Student: Which surface does this minibinder cover on its target, a LytTr DNA-binding domain from Eubacteriales?

Target: MKDEKYIPVICGKEAAKVKVSDVVMVMKDKRKLRIVTDKKEYDYYERMERVEPFLDSRFFCCLKGCYINMEKVVSMTDQMIYFDNGFKFGLGRQNFIRARQRYKLYLKKTEINEKKACNCKQNSI

Starting binder: MRIEILRSLIRRLRMRLAAYEAEMERAAGRDGDDEEEAELNRQYFRIYIERRRLERRLAEALNQ

The predicted pose of the binder on its target:
Amino acid sequence: MKDEKYIPVICGKEAAKVKVSDVVMVMKDKRKLRIVTDKKEYDYYERMERVEPFLDSRFFCCLKGCYINMEKVVSMTDQMIYFDNGFKFGLGRQNFIRARQRYKLYLKKTEINEKKACNCKQNSI
Amino acid sequence: MRIEILRSLIRRLRMRLAAYEAEMERAAGRDGDDEEEAELNRQYFRIYIERRRLERRLAEALNQ
């Protein structure tokens, strides 16, 4: 529950651990991998396959080579995805419909988990 | 780099981002091509990253 997962990012002479919970989006652009976090962006040569194992169930592939973190999404409307850091991302109609359906499922799952946690607290008092 | 230059560059990138947002909306109104859509988003993302980098540089310059 409290486990902090990190993505190792190695770009040239720099190395960093990127907290998965801070990641907003991961996008592949030819040979480069681009990671947007709450604090900064990373842009380096890497394969998506190296990063995918670190992306848990909060992440959704909304386009080929693009993952978004549904936990960072505030809303999806008018074919736009709005993130809590102010980032905006536009999708074509078919991809937006698919993304919104998945986001609705994510919200339902989150609501169920909150209800279960609430019941546990009631019983433990 | 001077603060006014940073502001000018950021303003230009914001205008380009708005143009790409409009293009994505027009593309959504057509029969979609997944590769075309992916390329538009890749181009948008490149500009988005550059703008955020400049915004951080501006914030640092203003903090001096």
């Amino acid at each position: 529950m409290k486990d902090e997962k990190y993505i190792p990012v190695i770009c040239g002479k720099e190395a960093a651990k990127v907290k998965v919970s801070d990641v907003v989006m991961v996008m592949k652009d030819k040979r480069k991998l681009r990671i947007v976090t709450d604090k900064k962006e990373y842009d380096y040569y890497e394969r998506m396959e190296r990063v995918e194992p670190f992306l848990d169930s909060r992440f959704f592939c909304c386009l080929k080579g693009c993952y978004i973190n549904m936990e960072k999404v505030v809303s999806m409307t008018d074919q736009m995805i709005y993130f809590d850091n102010g980032f905006k991302f536009g999708l074509g109609r078919q991809n937006f419909i698919r993304a919104r359906q998945r986001y609705k499922l994510y919200l339902k799952k989150t609501e169920i988990n909150e209800k279960k946690a609430c019941n546990c607290k009631q019983n433990s008092i | 780099m001077r603060i006014e230059i940073l502001r000018s560059l950021i303003r230009r990138l914001r205008m380009r981002l708005a143009a790409y947002e409009a293009e994505m909306e027009r593309a959504a109104g057509r029969d979609g091509d997944d590769e075309e859509e992916a390329e538009l988003n890749r181009q948008y993302f490149r500009i988005y990253i550059e703008r955020r980098r400049l915004e951080r540089r501006l914030a640092e310059a203003l903090n001096q």

Tutor: Mostly strands, with a hydrophobic patch around target M25, M27, V36, F87 and F89, bordered by charged D29, R34 and E41. Every structure and binding effect here is predicted, not measured. Edited residues are the binder's, and their partners are the target's. Each mutant is compared with the template, the best design so far.

Student: What does E25R+N41V do? E25, in helix 1, has no steady partner; N41, in helix 2, touches L63 and F89 and hydrogen-bonds to G90's backbone.

Tutor: The calculation favors it, making it the template. R25 lies against M80 and hydrogen-bonds to Y82, while V41 adds M27 to its nonpolar neighbors. Either could outweigh the lost backbone bond.

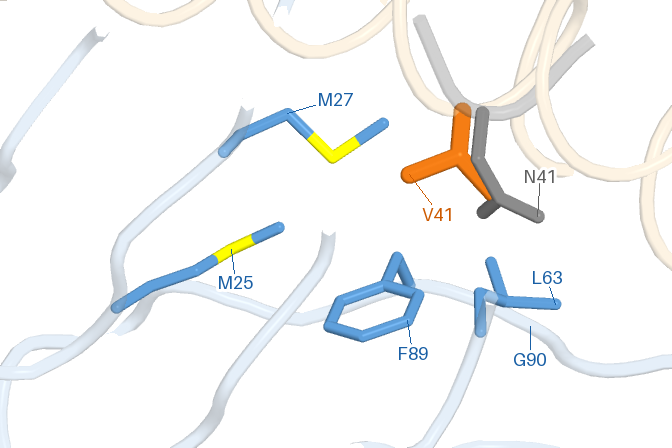
N41V near target M27, L63 and F89, with the old side chain gray, the new orange and target residues blue. These views use one predicted model apiece and draw its polar contacts as dashes; some don't hold up in repeat predictions, and the text doesn't count them.

Student: And R46Q+R52H? Both sit in helix 2, forming salt bridges with D29 and E41 respectively.

Tutor: It is strongly disfavored, and no reliable binding arrangement emerges. Removing two charge pairs together may be responsible.

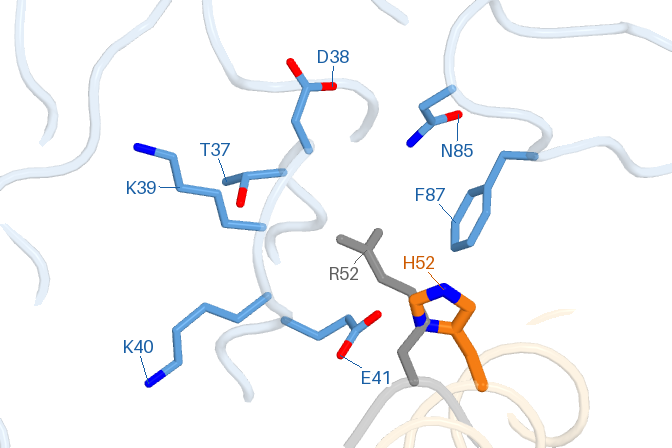
R52H near target T37, D38 and E41.

Student: What about M24A+R46E? M24 rests on F89 and G90, and R46 pairs with D29 but sits near positive R34.

Tutor: This mutant is disfavored. A24 only grazes M80 and G90. E46 bridges to R34 but faces negative D29, apparently trading one repulsion for another.

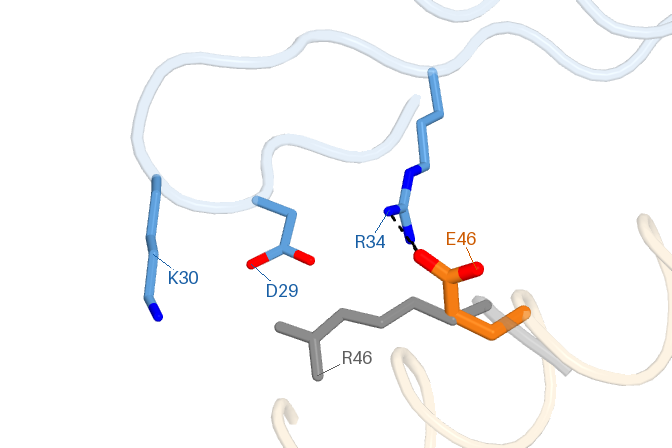
R46E near target D29 and R34.

Student: In D34S+R53N, D34 hydrogen-bonds to N95, while R53 just brushes E41 and D43.

Tutor: The calculation disfavors the pair. Both replacements make only faint contact, and the missing N95 bond is a plausible cost.

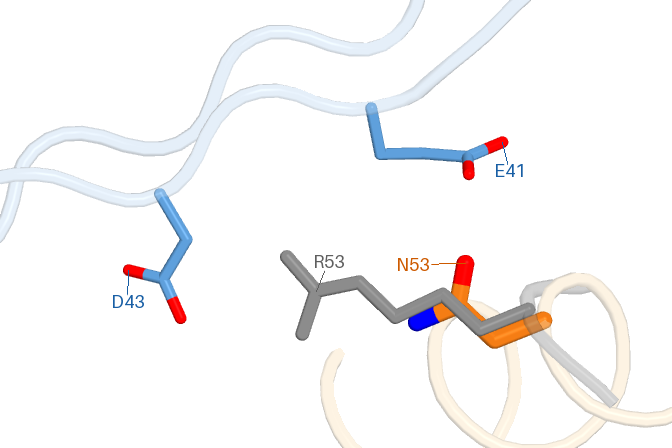
R53N near target E41 and D43.

Student: How does M24S+E37Q fare? M24 covers F89 and G90; E37 touches L63 and L91 and hydrogen-bonds to N95 and G92's backbone.

Tutor: It is favored and becomes the template. S24 hydrogen-bonds to G90's backbone, Q37 keeps both bonds without a charge, and binder A28 gains a backbone bond to Q79. Small serine may let helix 1 settle against this edge.

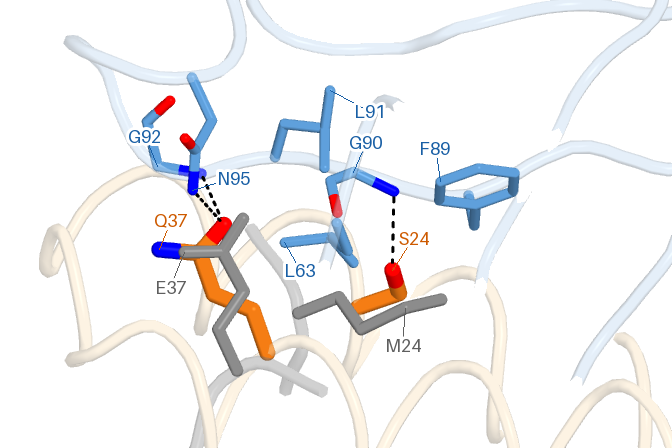
M24S+E37Q near target L63, G90, G92 and N95.

Student: Then S24E+R42S? S24 bonds to G90, and R42 lies across M27 while pairing with D29.

Tutor: The calculation comes out heavily against it. E24 loses its bond. S42 hydrogen-bonds to D29 and R34, but the salt bridge is gone and binder E39 now sits near D29, probably adding repulsion.

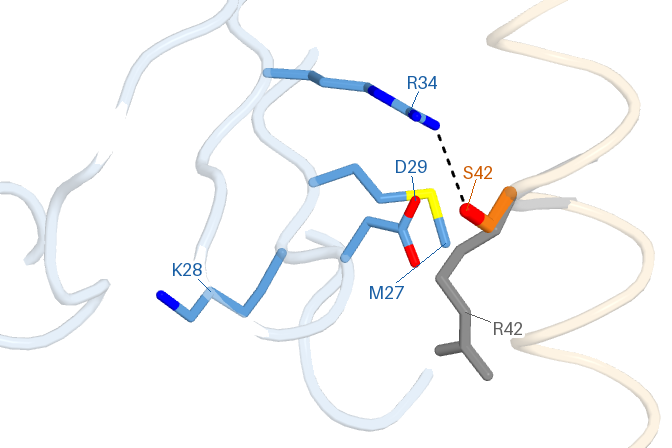
R42S near target M27, D29 and R34.

Student: Consider Q37W+R56K. Q37 bonds to G92 and N95; R56 leans on K40 and pairs with E41.

Tutor: This one is strongly disfavored too. W37 lies along G90 to G92 without either bond, and K56 finds no stable partner. Positive charge alone seems insufficient at 56.

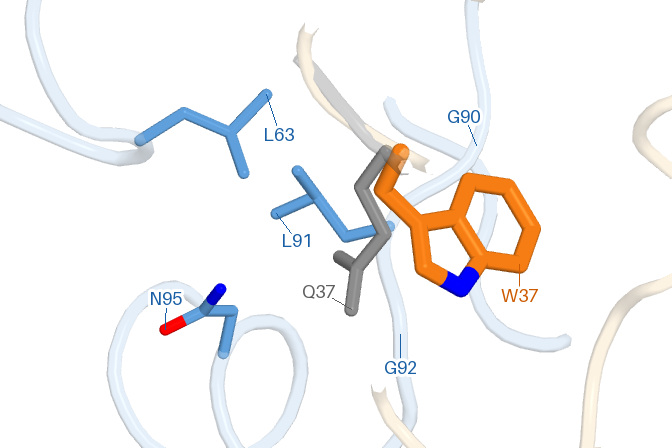
Q37W near target G90, L91, G92 and N95.

Student: What of D34E+Q37E, where both original residues hydrogen-bond to N95?

Tutor: The calculation disfavors it. E37 keeps its bonds, but the longer E34 hardly meets N95, suggesting that length matters at 34.

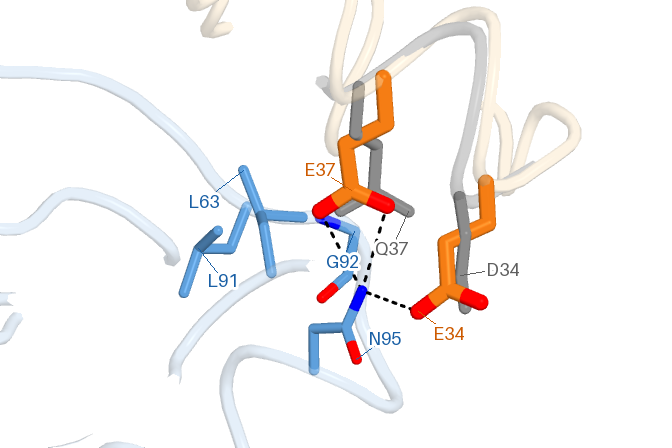
D34E+Q37E near target L63, G92 and N95.

Student: And Y48F+R51H? Y48 rests on F87 and hydrogen-bonds to N85; R51 has no lasting contact.

Tutor: It is favored, so both edits join the template. F48 sits against N85 and F87 without those bonds, and H51 remains unengaged. The contacts don't explain the gain.

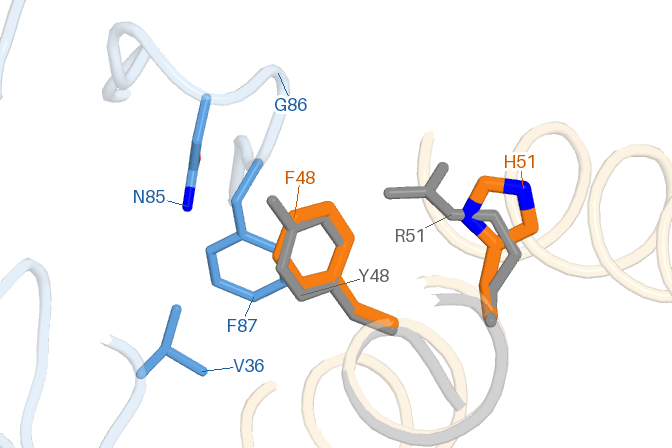
Y48F+R51H with target N85, G86 and F87.

Student: What happens with F45W+R56E? F45 nestles among M25, M27, R34, V36 and F87, and R56 engages K39, K40 and E41.

Tutor: That combination is disfavored. W45 reaches V24 but leaves R34, E56 disengages, and binder Q37 loses its N95 bond. Extra bulk or the reversed charge could be responsible.

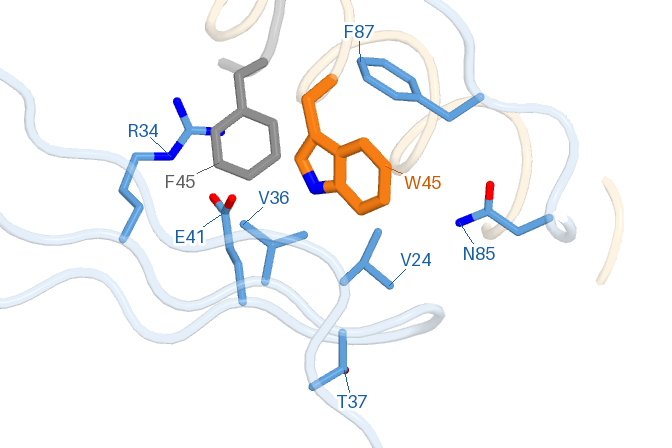
F45W near target V24, V36 and F87.

Student: How about D31G+F45L? D31, in a loop, bonds to R93's backbone, and F45 occupies that hydrophobic patch.

Tutor: The calculation favors this mutant, and it becomes the template. G31 merely skims G92, L45 retains all four nonpolar partners, and binder R53 gains a bridge to E41. Leucine may fit more comfortably, or glycine may ease the loop.

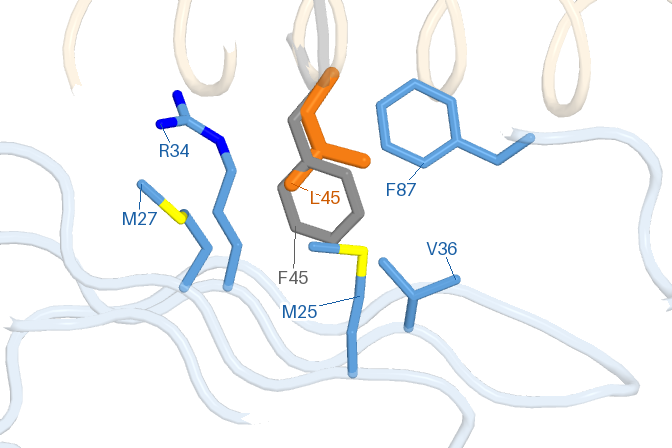
F45L near target M25, M27, V36 and F87.

Student: And L45D+R52A? L45 sits in the patch; R52 pairs with E41 and bonds to D38's backbone.

Tutor: It is disfavored by a wide margin. D45 bridges to R34 but leaves M25 and V36, and A52 holds nothing. Putting charge among nonpolar residues is probably costly, as is losing arginine's grip.

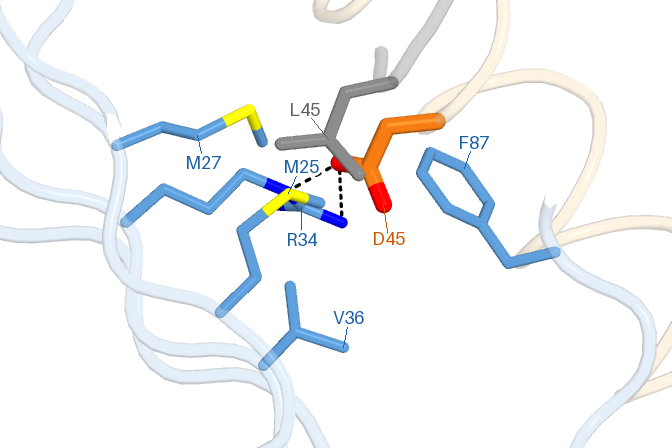
L45D near target M27, R34 and F87.

Student: Take D34T+I49D. D34 bonds to N95, and I49 touches R34, V36 and E41.

Tutor: The calculation disfavors these edits. T34 loses the bond. D49 pairs with R34 but abandons V36 and approaches negative E41, which may cancel the benefit.

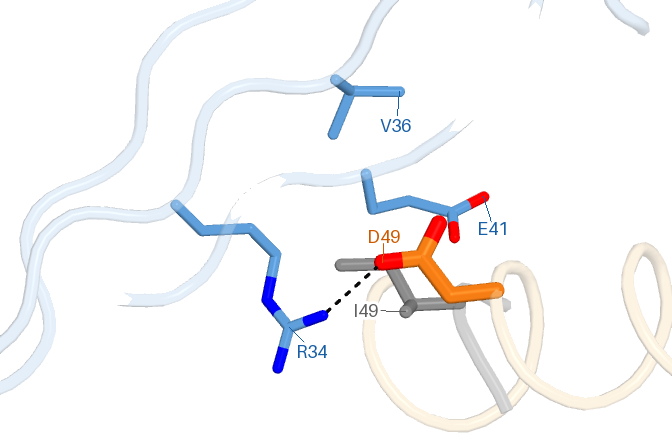
I49D near target R34, V36 and E41.

Student: What about A28N+Y44F? A28 touches G90 and bonds through its backbone to Q79; Y44 lies on F87 and F89.

Tutor: It is disfavored. Yet N28 adds bonds to the Q79 and L91 backbones, and F44 keeps both aromatic partners, so the contacts offer no clear explanation.

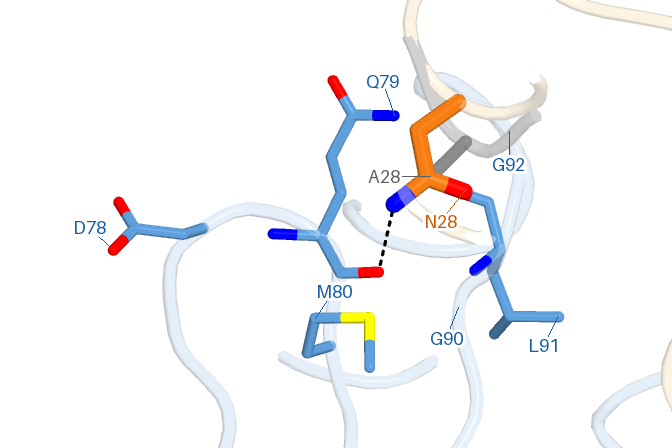
A28N near target Q79, G90 and L91.

Student: And F48Y+R52F? F48 covers N85 to F87, while R52 holds D38 and E41.

Tutor: The calculation goes against it. Y48 regains its N85 bonds, but F52 shifts onto K39 and K40. A ring cannot replace the salt bridge, a likely cost.

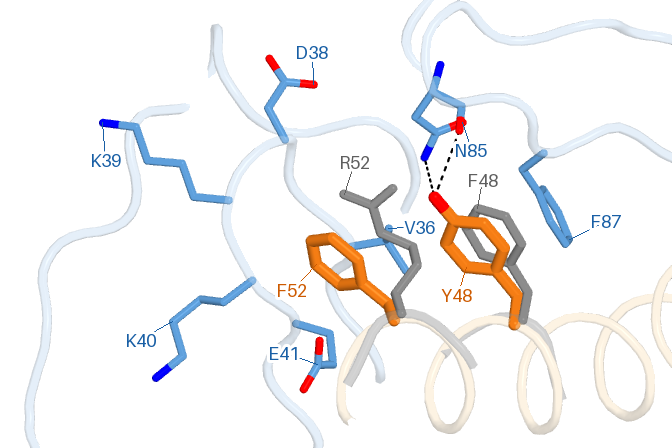
F48Y+R52F near target K39, K40, N85 and F87.

Student: What does R52N+R56H do, given that both arginines pair with E41?

Tutor: It is disfavored. N52 manages a hydrogen bond to E41, H56 loses contact, and binder R53's bridge disappears too. This edge seems to prefer long, positive side chains.

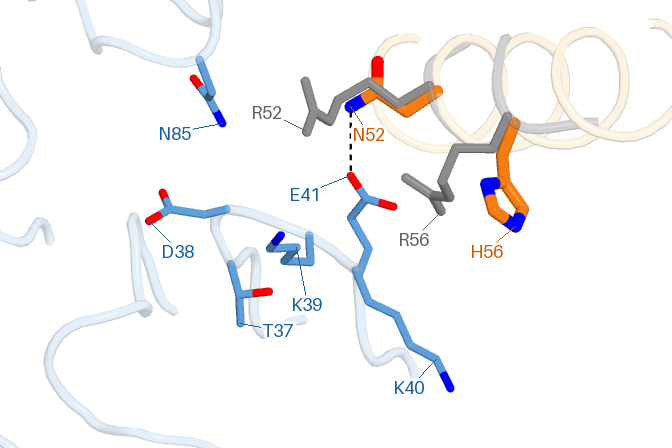
R52N+R56H near target K39, K40 and E41.

Student: How does D34M+Q37A fare? Both original residues bond to N95, and Q37 also to G92.

Tutor: The calculation disfavors it. Both replacements touch L63, and M34 also meets N95, but nonpolar contact apparently cannot make up for the hydrogen bonds.

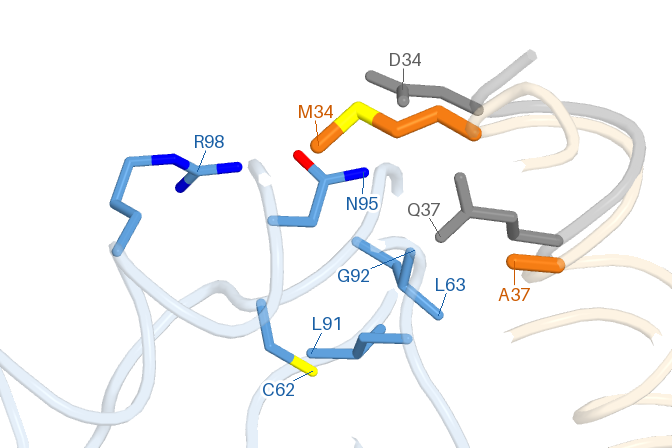
D34M+Q37A near target L63, G92 and N95.

Student: And E21V+A28G in helix 1? E21 pairs with K88, and A28 meets Q79 and G90.

Tutor: This mutant is strongly disfavored. V21 touches K88 without a salt bridge, and G28 keeps the Q79 bond but loses G90. Both residues also tend to weaken helices, which may contribute.

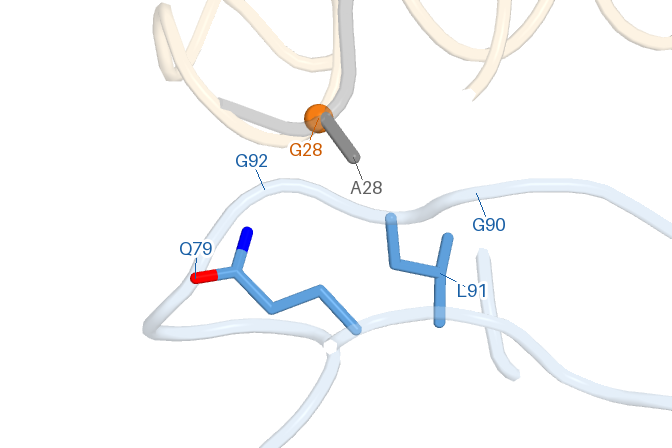
A28G near target Q79 and G90.

Student: What about Y44Q+R46G? Y44 lies on F87 and F89, and R46 pairs with D29.

Tutor: It is disfavored by the calculation. Q44 bonds to K88's backbone but leaves F89, while G46 gives up D29. Either loss could matter.

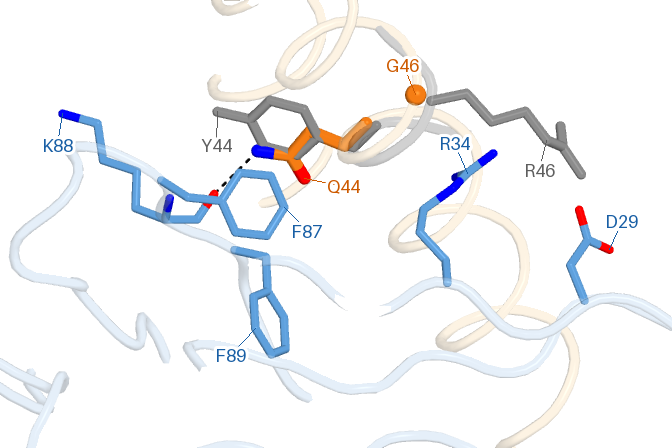
Y44Q+R46G near target D29, R34, F87 and K88.

Student: Which design comes out best overall?

Tutor: The template carrying M24S+E25R+D31G+E37Q+N41V+F45L+Y48F+R51H, which the calculation strongly favors over the start, with a confidently predicted interface.

Final binder: MRIEILRSLIRRLRMRLAAYEAESRRAAGRGGDDEEQAELVRQYLRIFIEHRRLERRLAEALNQ

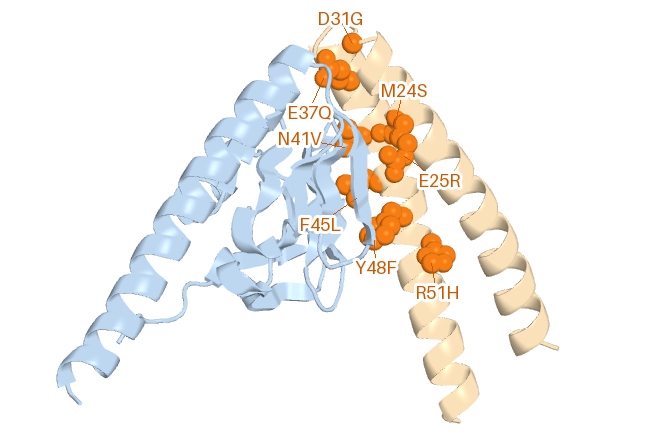
The final complex, target pale blue and binder pale orange, with changed side chains as orange spheres.

Student: So what does this target want?

Tutor: The predictions favor a nonpolar center, with binder V41, L45 and I49 and aromatic Y44 and F48 covering target M25, M27, V36, F87 and F89. Around it, they favor arginines at 42 and 46 for D29 and at 52, 53 and 56 for E41, plus glutamate at 21 for K88. Along the remaining edge, they favor small S24 and A28 beside G90, R25 reaching Y82, and D34 and Q37 hydrogen-bonding to N95.

They disfavor mutants that put charge or tryptophan in the center, replace those arginines, or sacrifice the N95 bonds. Because edits come in pairs, no single edit's contribution is certain.